The target is a MarR family protein from Methanobrevibacter.

Target sequence: MIEIKLKRKTNGEKIIKELEAIYGTKQRLERIVERNPKDAKAYYDLDDWNYYKDHLDEEVTEEDVLIRDKFLFDKGEIDILNSIKENNPKNLTELAKLVDKNISNILSTIDKLEKEGLIKIEEGNKNSKIPILTYDAIEIAI

Starting binder: ELELKLRLARQAIPEFKEEVKERGLPDAEKIVERFLRKLKEAVKTAKSEEEASNLLRVIFRSFTRFVEAFLRRQ

The two are predicted to dock like this:
Amino acid sequence: MIEIKLKRKTNGEKIIKELEAIYGTKQRLERIVERNPKDAKAYYDLDDWNYYKDHLDEEVTEEDVLIRDKFLFDKGEIDILNSIKENNPKNLTELAKLVDKNISNILSTIDKLEKEGLIKIEEGNKNSKIPILTYDAIEIAI
Amino acid sequence: ELELKLRLARQAIPEFKEEVKERGLPDAEKIVERFLRKLKEAVKTAKSEEEASNLLRVIFRSFTRFVEAFLRRQ
Repeated sequence: MIEIKLKRKTNGEKIIKELEAIYGTKQRLERIVERNPKDAKAYYDLDDWNYYKDHLDEEVTEEDVLIRDKFLFDKGEIDILNSIKENNPKNLTELAKLVDKNISNILSTIDKLEKEGLIKIEEGNKNSKIPILTYDAIEIAI
Repeated sequence: ELELKLRLARQAIPEFKEEVKERGLPDAEKIVERFLRKLKEAVKTAKSEEEASNLLRVIFRSFTRFVEAFLRRQ
């Protein structure tokens, strides 16, 4: 069974900002943990807050895992991922131009990449669709 | 403190398997086993309680991010 590791870099500052967005204040999270001592997510979020408030510059690499025995990258998929990384296209039409294909020719590949969680599609101005990489690196462990 | 962190993670991670059986994640058991193995290895190999605690924090954060990404894709 081949493990495909999807890696995402973050840091203490980003973690604190995410916690602030969820809970508002650390004091509010402390009350949640006090009232729900078996809530693992709240407990670990408070642990994150207590640690990273003093380690804002510390880099953290988060890993997700895909366990597959036949997940293969073909050239078209790699070209699309590389173009998103290198060019930050503003919409799928620009992406199609960057990989020298008609938009109709890339839609099935885009759908596959989105379903695999390798990209996400966000809406931009005038209902444009912006492709964004979900991860910073893909590693294969055999 | 370390014991409580480990107990909470050991309780929470398997609950994900039960939640997602109906949603068709074919490898939920293997994914849960992987995270549980990482917890065990972190405690076993860490050189201090502080190191173990830091490893558990990263492992559990990776688990919760995986769960969030999976649920978003559904």

All structures and binding outcomes here come from computed models of the complex, not from measurements.

## Step 1

What do K5W, R61Y and E68D do to the starting binder?

Prediction: The calculation strongly disfavors them, and the starting design remains the running best. No reliable binding pose emerges. Binder K5 normally forms a salt bridge with target D47, and R61 with target E18, D48 and E62. Losing these positive charges is a likelier cause than shortening E68, which has no steady contact.

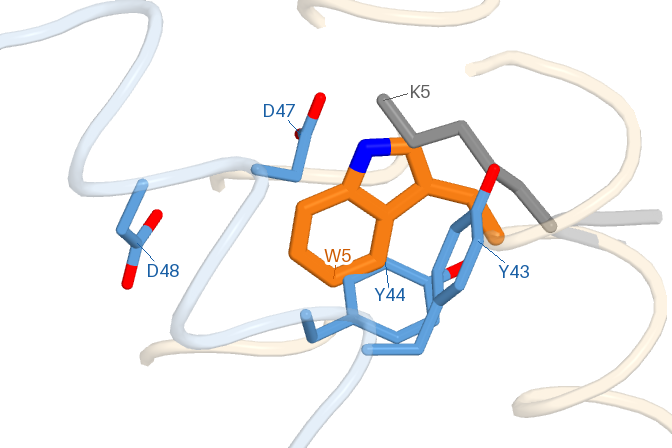
K5W, overlaid on the earlier pose near target Y43, Y44, D47 and D48, with the old side chain gray, the new one orange and target residues blue. These views use one predicted model apiece and draw its polar contacts as dashes; the text follows the consensus of the predictions, so the two can differ.

## Step 2

How does the binder fare with L4G and R65E?

Prediction: It is expected to be a much weaker binder and cannot be placed with confidence. Glycine removes the side chain resting on target Y43 and may loosen the first helix. R65E puts a negative charge where arginine pairs with target E18 and E62. Either mutation could be responsible.

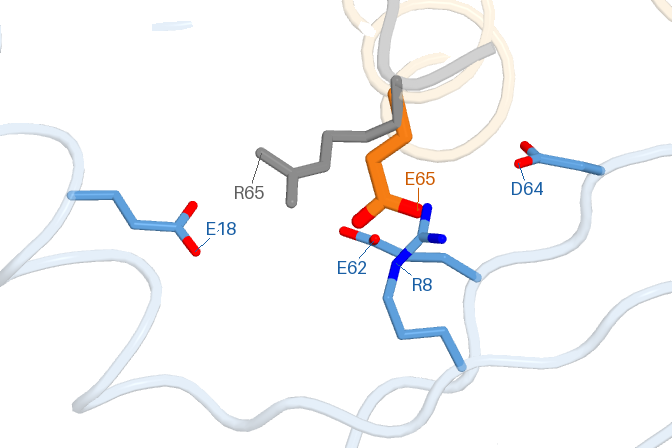
R65E, overlaid on the earlier pose, with target R8, E18, E62 and D64.

## Step 3

What follows from D27S, N54H and S62N?

Prediction: This set is favored by the calculation and becomes the running best. Marginal contacts fill out: binder S27 rests on target I67, H54 lies against target Y51, and N62 hydrogen-bonds to the backbone of target E63. Asparagine's extra reach may suit that strand, though no mutation can be credited alone. Binder I31 also replaces R34 against target V65.

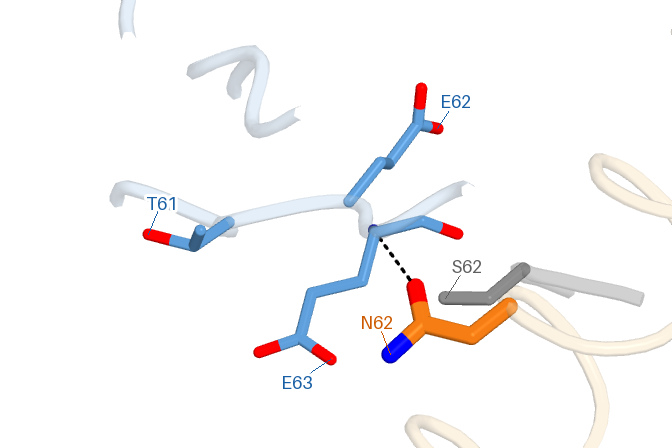
S62N beside target T61, E62 and E63.

## Step 4

What is the effect of S53T and F66Y?

Prediction: Expected binding is about the same, and neither mutation is kept. Binder position 53 has no steady contact in either form. Y66 meets target V65 as phenylalanine does, so the added hydroxyl appears to offer little.

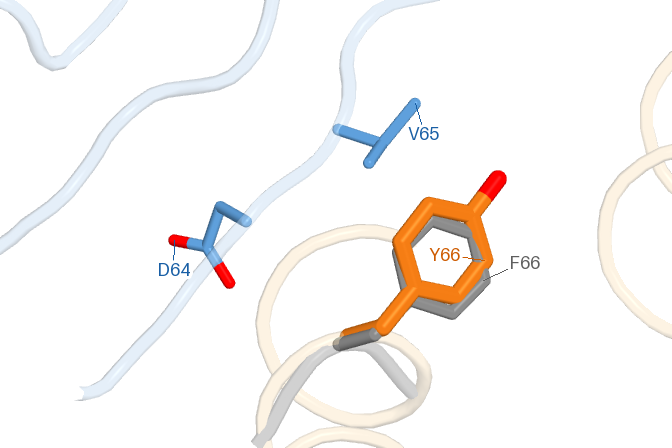
F66Y beside target D64 and V65.

## Step 5

How do E1A and L56K compare with the running best?

Prediction: The pair is heavily disfavored by the calculation, leaving no dependable pose. Binder E1 only grazes target Y43, and L56 only grazes target Y44, so the contacts do not explain the loss.

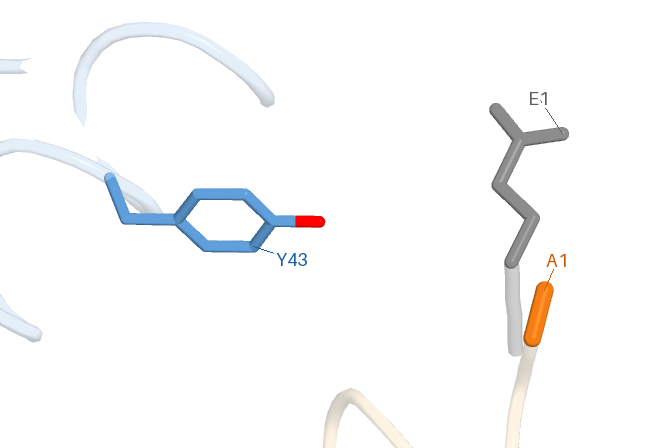
E1A with target Y43.

## Step 6

What happens with P26V, R57H and F60I?

Prediction: A far weaker binder is expected, with an uncertain pose. In the running best, P26 touches target M1, F60 lies on target A40 and Y44, and R57 pairs with target D47 while leaning on D48, Y51 and Y52. Histidine is shorter than arginine and mostly neutral, and isoleucine lacks an aromatic ring, so both may fit this helical surface less well.

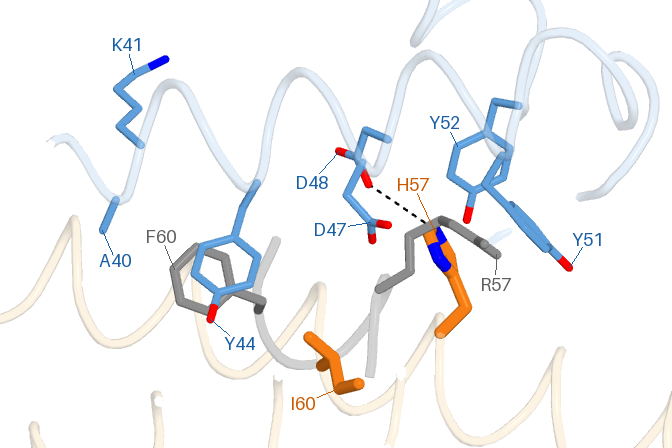
R57H and F60I with target A40, K41, Y44, D47, D48, Y51 and Y52.

## Step 7

Where do R57N and R73W leave the design?

Prediction: The calculation finds little difference, and the running best stands. Binder N57 exchanges the salt bridge for hydrogen bonds to target D47 and D48 and contact with Y44. W73 rests on target R68, giving up arginine's links to D64, L66 and E116, while binder I31 reaches target E3. Hydrogen bonding may substitute for charge at 57, although the mutations could also offset each other.

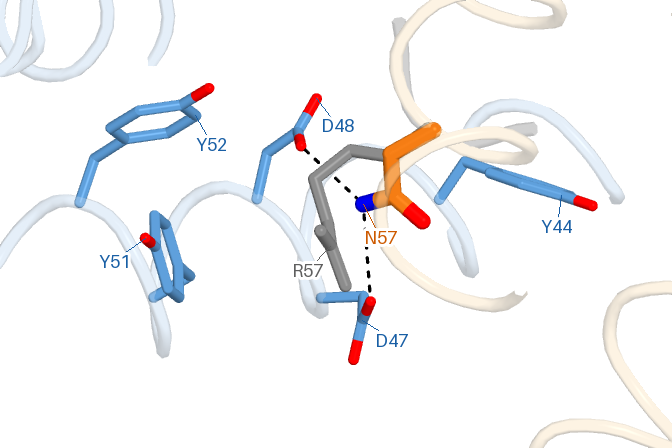
R57N with target Y44, D47, D48, Y51 and Y52.

## Step 8

What comes of L56V, R61D and R73K?

Prediction: They are strongly disfavored by the calculation, and no convincing complex forms. R61D is the main suspect, since it reverses a charge facing target E18, D48 and E62. R73K may also disturb the salt bridge to target D64 and the hydrogen bond to the E116 backbone, and a cost from L56V cannot be excluded.

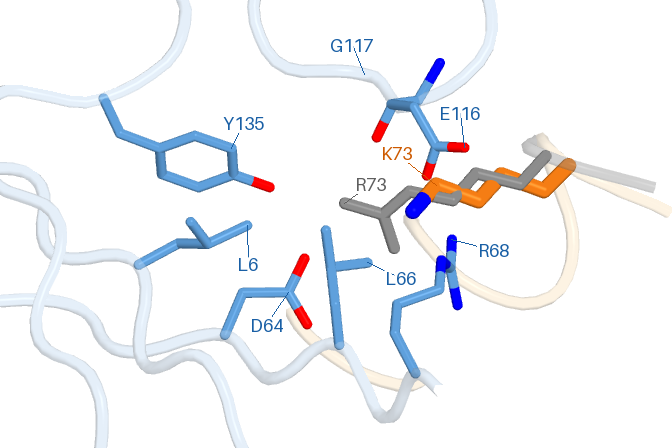
R73K, overlaid on the earlier pose, with target residues including D64, L66, R68 and E116.

## Step 9

How does the design respond to L6N and L8M?

Prediction: Computed binding is essentially unchanged, so the pair is not carried forward. Binder position 6 still only brushes target Y44. M8 covers target K38, A40 and Y43 as leucine does, suggesting that a flexible nonpolar chain of similar size can serve here.

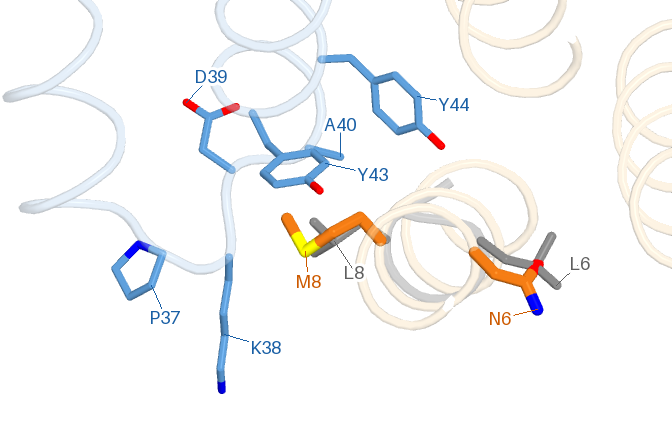
L8M and L6N with target P37, K38, D39, A40, Y43 and Y44.

## Step 10

What do L8V, R57K and R73K do together?

Prediction: The variant is expected to bind much more weakly. Binder K57 keeps the salt bridge to target D47 but loses Y51 and Y52, and K73 has no lasting contact. V8 trades target K38 for Y44, while binder K5 stops packing against that tyrosine. Preserving charge seems insufficient, perhaps because lysine lacks arginine's broad, flat tip.

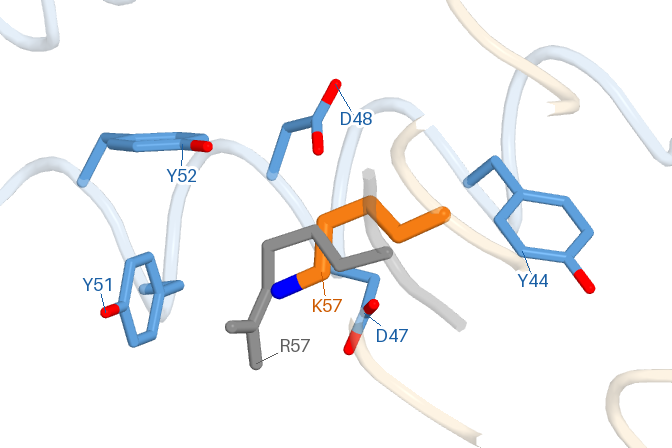
R57K with target Y44, D47, D48, Y51 and Y52.

## Step 11

What is the outcome of L8W, R57K and R61S?

Prediction: The calculation disfavors this set by a wide margin and gives no trustworthy pose. Serine cannot reproduce the salt bridges of binder R61, and tryptophan may crowd the site formed by target K38, A40 and Y43. Neither effect can be separated from that of R57K.

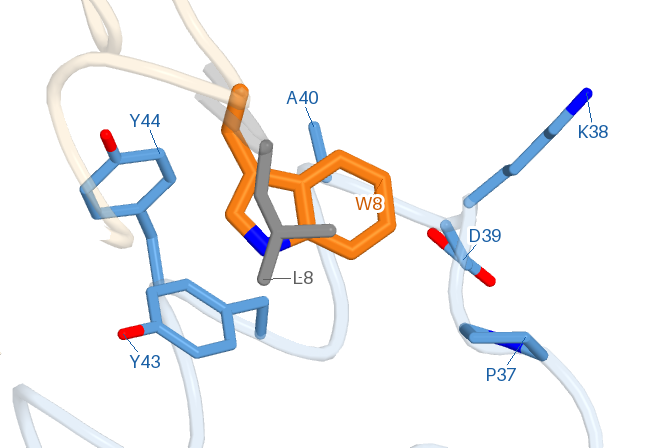
L8W with target P37, K38, D39, A40, Y43 and Y44.

## Step 12

How do L4M, A9I and R57F affect the binder?

Prediction: Much weaker binding is expected. The pose shifts, and binder F57 lies against target Y43, Y44 and D47 with no salt bridge. The first helix loses much of its hold: M4 only skims target Y43, I9 leaves target Y44, and binder K5 loses both tyrosines. Added bulk at 9 or the ring at 57 may displace it.

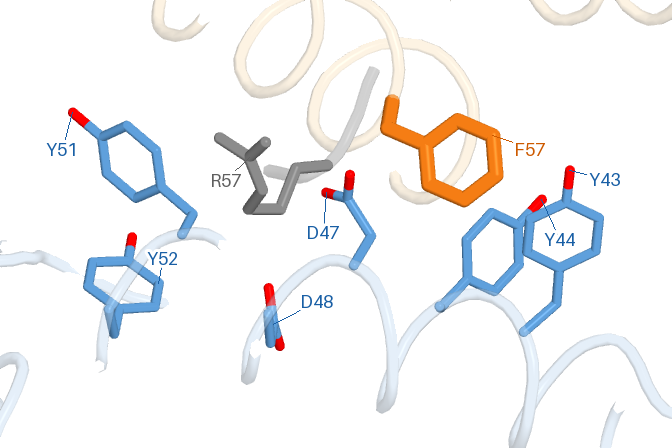
R57F with target Y43, Y44, D47, D48, Y51 and Y52.

## Step 13

What happens with R65I and F66V?

Prediction: This variant is expected to be a stronger binder and becomes the running best. Binder I65 gives up a salt bridge to target E62 but fits against E62 and D64, and no longer holds a positive charge near target R8. V66 touches target D64 as well as V65. Less repulsion and closer packing may together outweigh the lost bridge.

On the binder's second helix, K30 gains contact with target I67, R37 pairs with target E3, and R34 takes over from I31 against target V65.

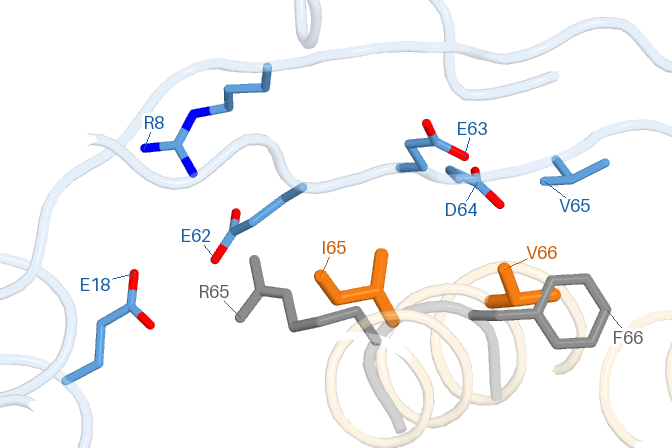
R65I and F66V with target R8, E18, E62, E63, D64 and V65.

## Step 14

What follows from L4F, P26G and K30P?

Prediction: The calculation has no clear preference, so the running best is retained. Binder F4 reaches target P37 as well as Y43, P30 keeps the contact with target I67, and position 26 has no steady partner. Binder T64 gains target K41, while binder K5 loses its packing against target D47. These changes may roughly cancel.

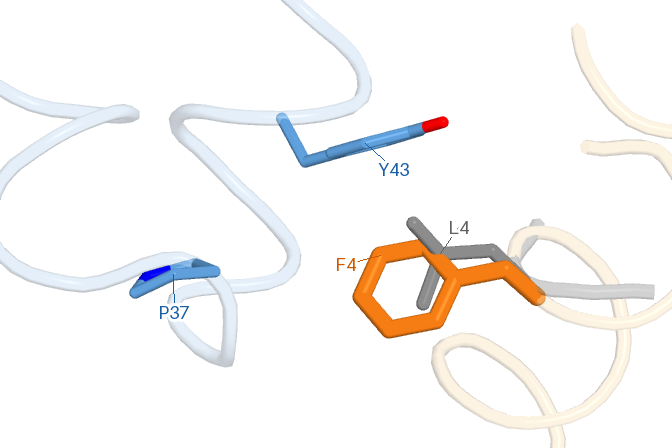
L4F beside target P37 and Y43.

## Step 15

How does the binder fare with K5P, F60E and N62D?

Prediction: It is expected to be far weaker, and its placement is unresolved. Proline removes the lysine that engages target Y43, Y44 and D47, and can distort a helix. F60E replaces the ring lying on target A40, K41 and Y44 with a charge, while N62D brings an acid toward target E63. Each is a plausible cause.

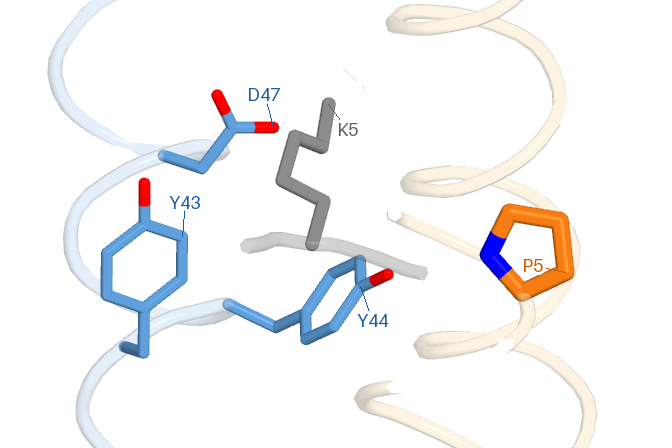
K5P, overlaid on the earlier pose, with target Y43, Y44 and D47.

## Step 16

What is the effect of K5Y and R61H?

Prediction: The pair is sharply disfavored by the calculation, with no credible pose. Both mutations replace long, positive side chains with largely neutral rings. As in step 1, the likely cost is the salt bridges to target E18, D47, D48 and E62, though neither position is tested alone.

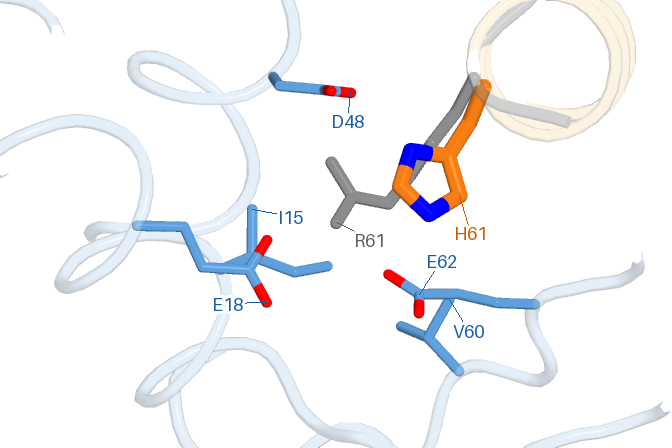
R61H, overlaid on the earlier pose, with target I15, E18, D48, V60 and E62.

## Step 17

Where do I31Y, R34M and R57W leave the design?

Prediction: It is expected to be a much weaker binder, and no reliable pose is found. Methionine cannot keep the salt bridges from binder R34 to target E3 and E63, nor tryptophan the one from R57 to target D47. Binder I31 has only a glancing contact with target I67, so its part is unclear.

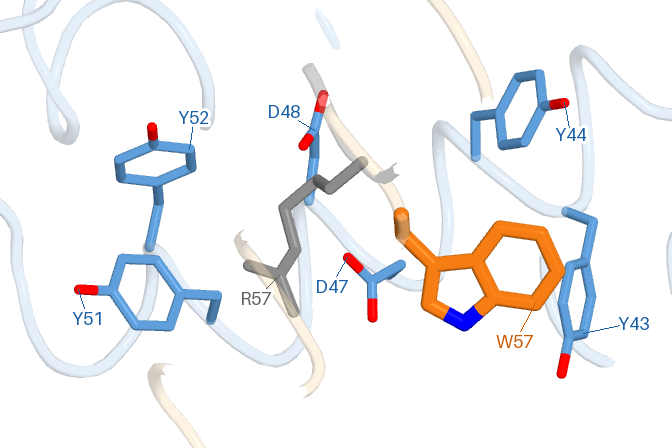
R57W with target Y43, Y44, D47, D48, Y51 and Y52.

## What the predictions favor

The overall best is the design from step 13, carrying D27S, N54H, S62N, R65I and F66V. It is expected to be a far stronger binder than the start, and its interface is modelled with confidence.

Final binder: ELELKLRLARQAIPEFKEEVKERGLPSAEKIVERFLRKLKEAVKTAKSEEEASHLLRVIFRNFTIVVEAFLRRQ

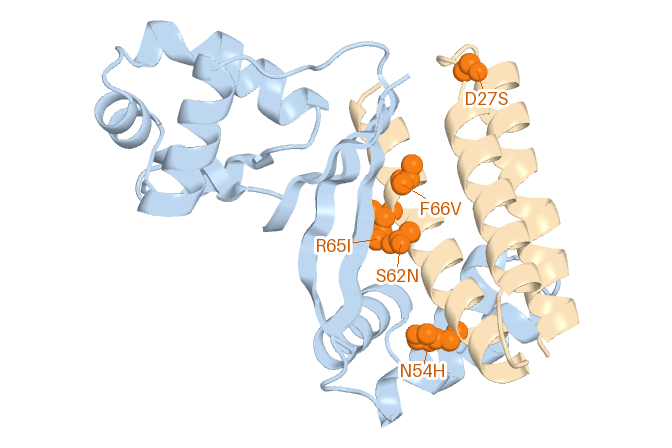
The final complex, with the target pale blue, the binder pale orange and side chains that differ from the start as orange spheres.

The predictions favor long, positive side chains facing the target's acids: binder K5 and R57 at target D47, and R61 at target E18, D48 and E62. Binder R34 and R37 add salt bridges to target E3, and R73 to target D64. A hydrogen-bonding asparagine at 57 is tolerated, at least alongside W73.

They also favor nonpolar side chains at binder positions 4, 8, 9 and 60, covering the patch around target A40, Y43 and Y44, with H54 against target Y51. Along the target strand from E62 to V65, the preferred combination is a neutral hydrogen-bonding side chain at binder position 62 and branched nonpolar ones at 65 and 66.

Because the mutations come in groups, the cautions are inferences. The calculation disfavors the combinations that remove the positive charge at binder position 5 or 61, put a ring or lysine at 57, take the ring from 60, replace L56, or add acids opposite the target's own.